Student: The target is a Bacteroidota TIR domain-containing protein, CD-NTase-associated protein 12/Pycsar effector, or possibly one domain of it.

Target sequence: MHTLLLYIQVRKSPMEVRYQNPLHQIIHQEGWSANFVTYDIDNYSESLILNQLKVAISNATEIFVLIDAEPAPNLGGVGNIVSILADKSSKVRIRLEGGHTILEKYMSVFSYQKSVVNTHEMQKIETILDKIYPK

Starting minibinder, 67 residues: MSEAVRSLVDRAVALARDPEVLENIAGEGSLDLPREEAGGWVVRIHVEKQPDGRFEVALEVFQRPRR

Backbone model:
Amino acid sequence: MHTLLLYIQVRKSPMEVRYQNPLHQIIHQEGWSANFVTYDIDNYSESLILNQLKVAISNATEIFVLIDAEPAPNLGGVGNIVSILADKSSKVRIRLEGGHTILEKYMSVFSYQKSVVNTHEMQKIETILDKIYPK
Amino acid sequence: MSEAVRSLVDRAVALARDPEVLENIAGEGSLDLPREEAGGWVVRIHVEKQPDGRFEVALEVFQRPRR
Repeated sequence: MHTLLLYIQVRKSPMEVRYQNPLHQIIHQEGWSANFVTYDIDNYSESLILNQLKVAISNATEIFVLIDAEPAPNLGGVGNIVSILADKSSKVRIRLEGGHTILEKYMSVFSYQKSVVNTHEMQKIETILDKIYPK
Repeated sequence: MSEAVRSLVDRAVALARDPEVLENIAGEGSLDLPREEAGGWVVRIHVEKQPDGRFEVALEVFQRPRR
């Protein structure tokens, strides 16, 4: 039984993909008691990584997703991952930072409804992310 | 066809009306729609961009094999 913390990047080029996963950094701070598993992908991730992620999504009890998106030539495999996440919306909470026109169109058509899933640990993560991603 | 599958097909058609979406799907070749609890049915959009700039679009509807 575990919570999957999923970091998704959408960037203009592979060179702009960040190495550090902010969700991984957050959970290594003191005071966390939940069982977390972290994953990160980007719009240049290859199918092997994406297929491993699909298994992780299926196995997780709950999923918190941070999408950090900017305009880019395409979504790569991220579009299909978001489709899978929308299909499992009862256990998925998504936070979107930035924007990408095609991603927004996908999410609108996928009819993703913000999940009522909001654990104490997810609230703490969101509070820390509010400081990292200012308005 | 069940109402859930028809809803997925309608959503796929909505995406296929947008040339920017088609360009994006063509980069990966296909996109699967979320299939909620629709009895294992999958709706997949296939997109191939032709040399003349046209898009060839196909919708595939199938049941996922039980594994």

Where is the site?

Tutor: It lies on the target's helices and adjoining loops, between N74 and Q113. It offers nonpolar surface at I102, Y106, V109 and F110, polar groups at N80 and S83, and charges at D87 and K105. All structures and binding effects here are computed, not measured.

Student: What do the binder substitutions R11M, E20G and L31A together do to binding?

Tutor: They are predicted to weaken it greatly. The variant has no reliable placement. R11 hydrogen-bonds to the backbone of target F110, E20 pairs with target K105, and L31 rests against target N80, Y106 and F110. The replacements remove polar groups and nonpolar bulk at once, so any could be responsible.

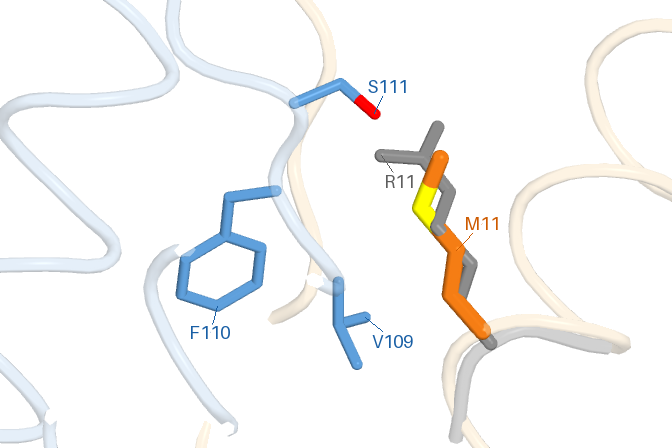
R11M near target V109, F110 and S111, with the old side chain gray, the new one orange and target residues blue. Here and below, any dashes link polar atoms that lie close in one sampled model; the text follows the consensus of the predictions, so the two can differ.

Student: If the starting design acquires E20D, N24D and E60V, which way does binding move?

Tutor: Most likely far downward. The model cannot settle on a pose. Shortening E20 may strain its salt bridge to target K105, while N24D adds charge where the binder hydrogen-bonds to target Y106. E60 has no lasting contact. Their effects can't be separated.

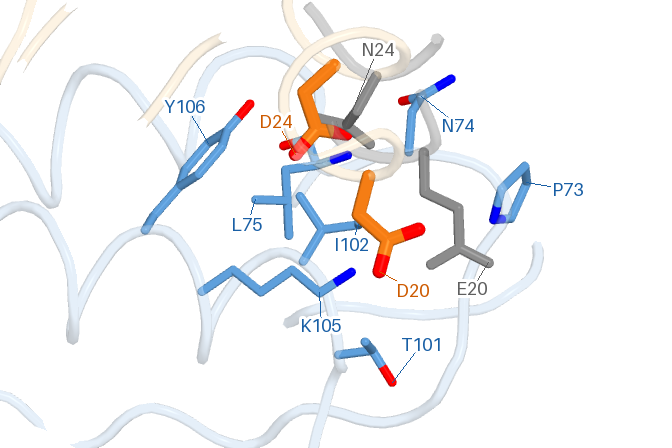
N24D and E20D, overlaid on the earlier pose, near target I102, K105 and Y106.

Student: Is the variant with L15A, L33F and P34I a gain, a loss or neutral?

Tutor: A predicted loss. Its position on the target is uncertain. Alanine gives up most of the side chain that L15 lays against target Y106 and V109. The other substitutions reshape the stretch facing target S83 and F110, so they may also contribute.

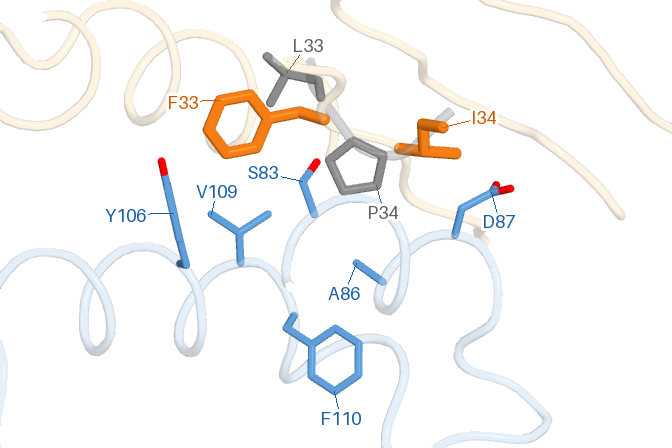
P34I and L33F near target S83, D87 and F110.

Student: Do L15F, N24S and E28K impair binding?

Tutor: Yes, severely, the model predicts. No dependable complex emerges. Phenylalanine may crowd L15's spot, serine may fall short of N24's hydrogen bond to target Y106, and lysine reverses the charge beside target G76.

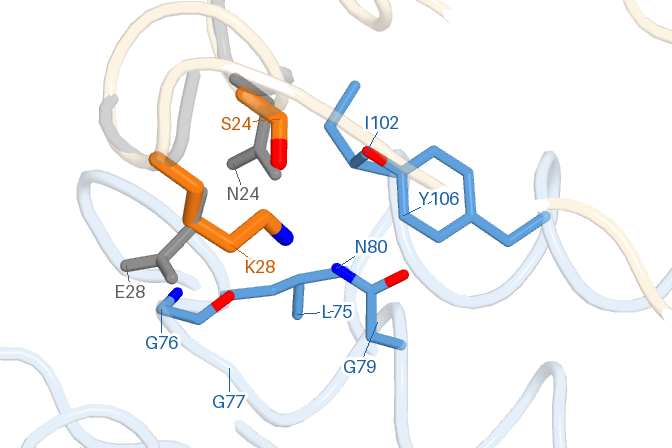
N24S and E28K, overlaid on the earlier pose, near target G76, I102 and Y106.

Student: Is there any binding benefit from L31Y alone?

Tutor: None; it's a predicted liability. This substitution is enough to leave the pose in doubt. Leucine sits against target N80, Y106 and F110, and that space probably suits its shape better than a larger ring with a hydroxyl.

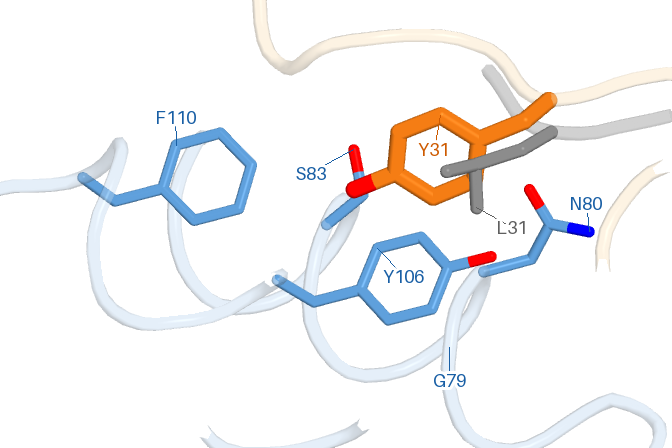
L31Y near target N80, Y106 and F110.

Student: What do G29L, E48R and E56R do?

Tutor: They weaken predicted binding sharply. The binder loses its defined placement, yet none of these positions steadily touches the target, so contacts don't explain it. Perhaps the binder's loop needs glycine's flexibility, or the charge reversals disturb its strands.

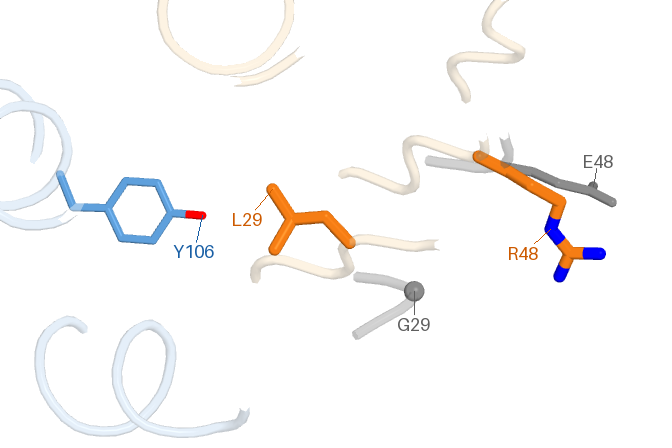
G29L and E48R, overlaid on the earlier pose, with target Y106.

Student: Suppose the starting design takes A14E, N24D and G27H. Where does binding go?

Tutor: Upward, most likely. E14 now reaches target V109. D24 keeps the contacts with target I102 and Y106, leans on target L75 and hydrogen-bonds to its backbone. H27 meets target N74 with a hydrogen bond, where glycine had no side chain to offer.

Carboxylate and imidazole plausibly suit this loop's polar groups, though no substitution earns the credit alone. N24D also appeared in an earlier losing variant, so context matters. All three carry forward into the best design so far.

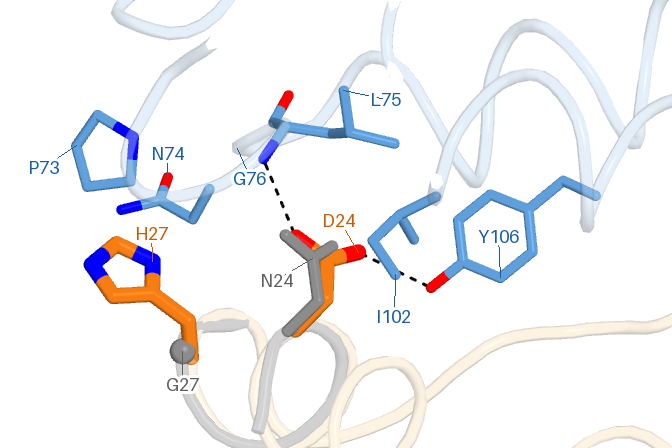
N24D and G27H near target N74, L75 and Y106.

Student: Would you label L33V a gain, a loss or neutral?

Tutor: A predicted gain. The contacts don't explain it: leucine lay against target F110, valine only grazes target S83, and binder E14 loses touch with target V109. Valine favors strands and may steady this one. It stays in the best design so far.

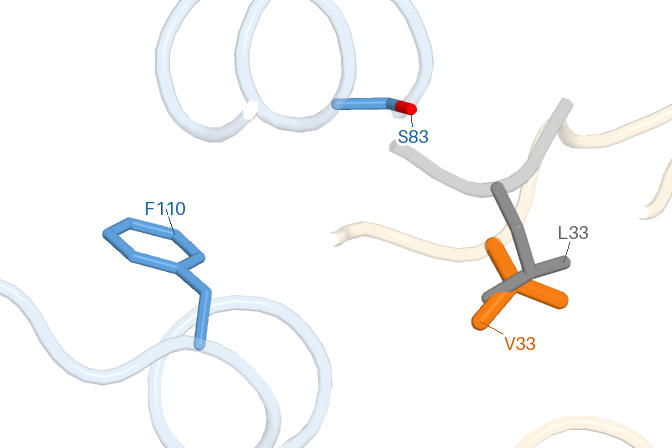
L33V near target S83 and F110.

Student: Do L31S, R35E and E36S harm binding?

Tutor: Yes, a large drop is predicted. No trustworthy pose remains. Serine strips away the nonpolar bulk that L31 sets against target G79, N80 and Y106. Shortening E36 may cost its hold on target F110 and S111, and R35E puts negative charge near target D87.

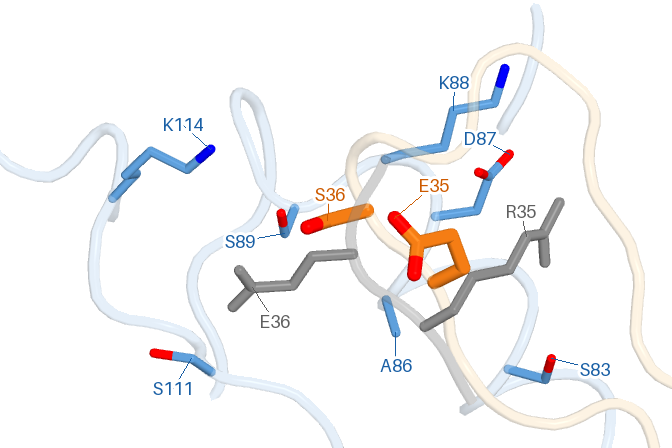
E36S and R35E, overlaid on the earlier pose, near target D87, K88 and S111.

Student: Any benefit from D18T, D32T and E37L?

Tutor: None; they're a major predicted liability. The docking becomes uncertain. Threonine cannot replace D18's salt bridge to target K105. D32 bonds to target N80 and S83 through its backbone, which a branched side chain might disturb. E37 only brushes the target.

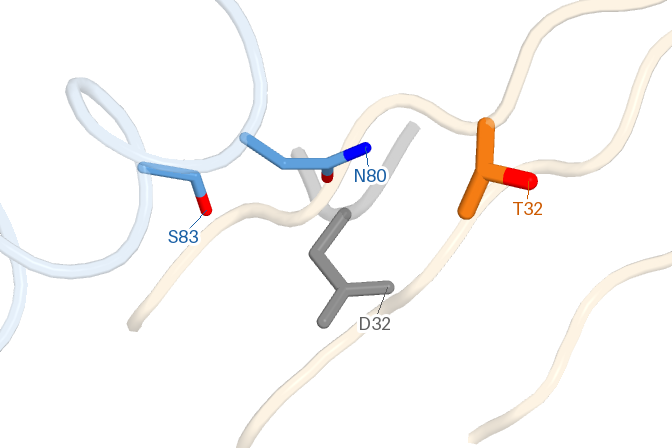
D32T, overlaid on the earlier pose, near target N80 and S83.

Student: What happens with D24Y, R35P and E37A?

Tutor: Predicted binding weakens greatly. The model finds no convincing arrangement. Tyrosine is probably too bulky to reproduce D24's hydrogen bonds to target L75 and Y106. R35 and E37 have only glancing contacts, but proline could distort their loop.

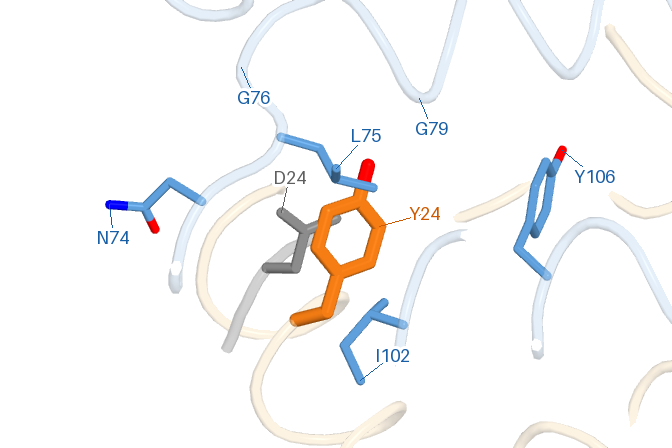
D24Y near target L75, I102 and Y106.

Student: If the best design so far acquires just V21A, which way does binding move?

Tutor: Steeply downward, most likely. Even this small trim leaves the pose unresolved. V21 nestles against target I102 and Y106, and alanine probably leaves a gap in that hydrophobic contact.

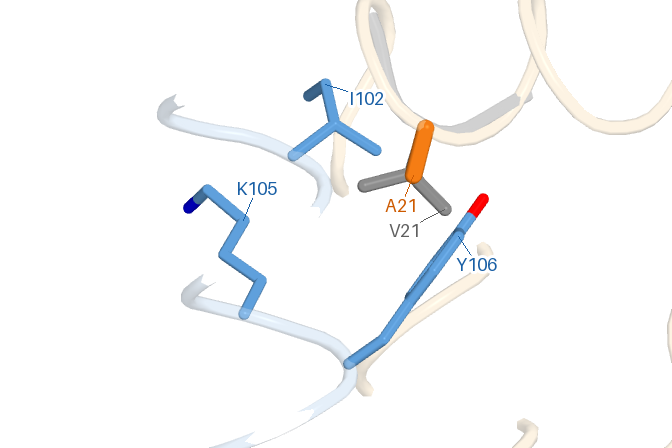
V21A, overlaid on the earlier pose, near target I102, K105 and Y106.

Student: Gain, loss or neutral for R11N, E28P and D32N?

Tutor: A large predicted loss. N11 preserves arginine's contacts with target V109, but P28 only skims target G76 and N80, and N32 keeps its backbone bond to target S83 while losing the one to N80. The binder shifts, and its V21 leaves target I102. Proline may disrupt the binder's second helix, though that isn't isolated.

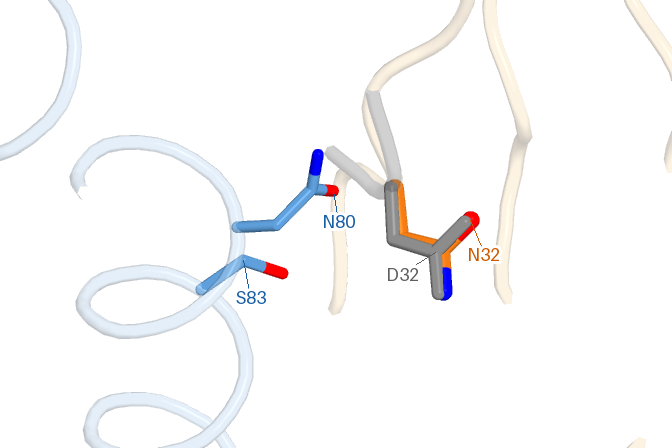
D32N near target N80 and S83.

Student: Does E28T impair binding?

Tutor: Yes, the prediction is weaker binding. Both residues touch target G76, so the contacts offer no explanation. Threonine, like proline, suits a helix less well than glutamate, which may matter here.

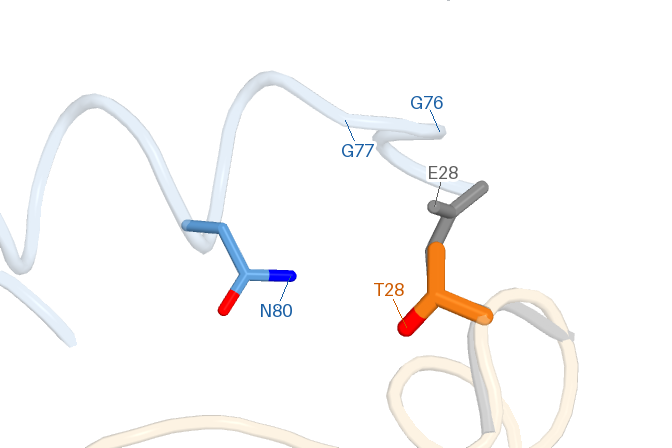
E28T near target G76, G77 and N80.

Student: Is anything gained from V9I, P34L and Q50L?

Tutor: Yes, a predicted benefit. P34 lay against target S83 and Y106. L34 instead contacts target S83, I84 and D87, and its backbone hydrogen-bonds to S83. Leucine supplies nonpolar reach and a backbone NH that proline lacks, though isoleucine offered those too in an earlier losing combination, so shape or context may matter. I9 and L50 make no steady target contact but could help the fold. All three join the best design so far.

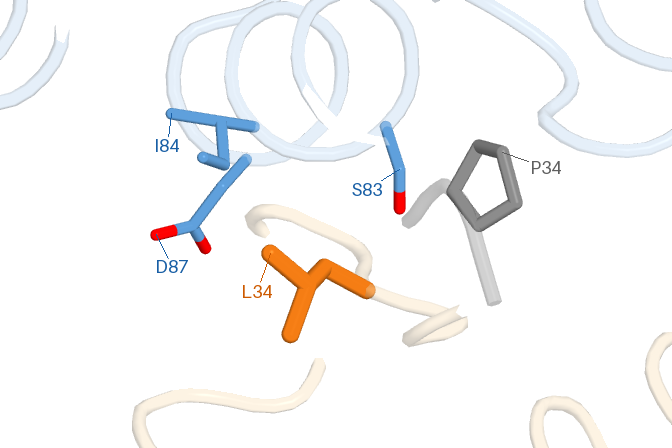
P34L, with the old binder overlaid on the new pose, near target S83, I84 and D87.

Student: What do E14H, S30E and L31M do to binding?

Tutor: They are expected to weaken it greatly. The placement is no longer credible. At this stage E14 touches target V109, S30's backbone bonds to target N80, and L31 fits against target G79, N80 and Y106. Methionine may not match leucine's branched shape, but the other substitutions could share the blame.

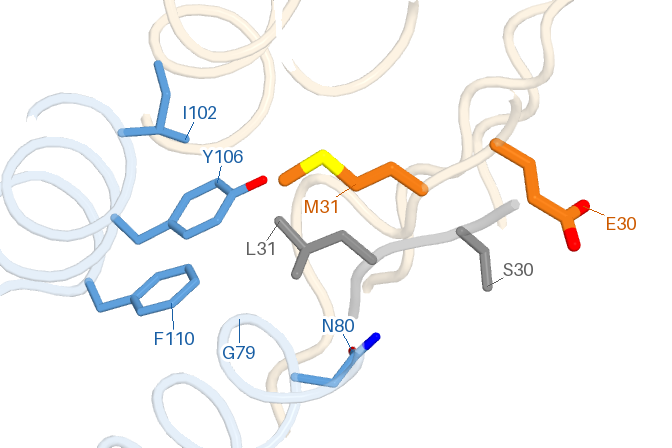
L31M and S30E, overlaid on the earlier pose, near target G79, N80 and Y106.

Student: Which design is best overall?

Tutor: The one carrying V9I, A14E, N24D, G27H, L33V, P34L and Q50L. It is predicted to bind far better than the start, with a confidently modelled interface.

Final sequence: MSEAVRSLIDRAVELARDPEVLEDIAHEGSLDVLREEAGGWVVRIHVEKLPDGRFEVALEVFQRPRR

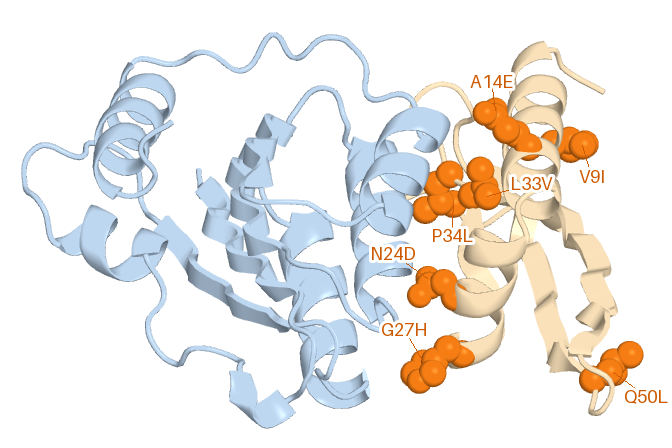
The final complex, with the target pale blue, the binder pale orange and side chains that differ from the start as orange spheres.

Student: What does this target want from a binder?

Tutor: The predictions favor closely fitted aliphatic side chains on its nonpolar patch: binder V21 against target I102 and Y106, L31 against G79, N80 and Y106, and L15 against Y106 and V109. Single substitutions support V21 and L31 most directly, and also favor valine over leucine at binder position 33, which ends up against target F110.

Along the binder's strand and following loop, the backbones of S30, D32 and L34 hydrogen-bond to target N80 or S83, while L34's side chain meets target I84.

Polar groups line the edges, although their individual contributions are untested. Binder D24 and H27 bond to the target's N74–L75 loop, R11 to target V109 and S111, and E36 to target S89 and S90. Binder D18 pairs with target K105, and R64 with target D87.

The predictions argue against shrinking V21, putting tyrosine at 31 or putting threonine at 28. Every variant replacing L31 fares worse. Combined substitutions also suggest caution about removing D18's charge, adding bulk at 24 or introducing proline near the interface.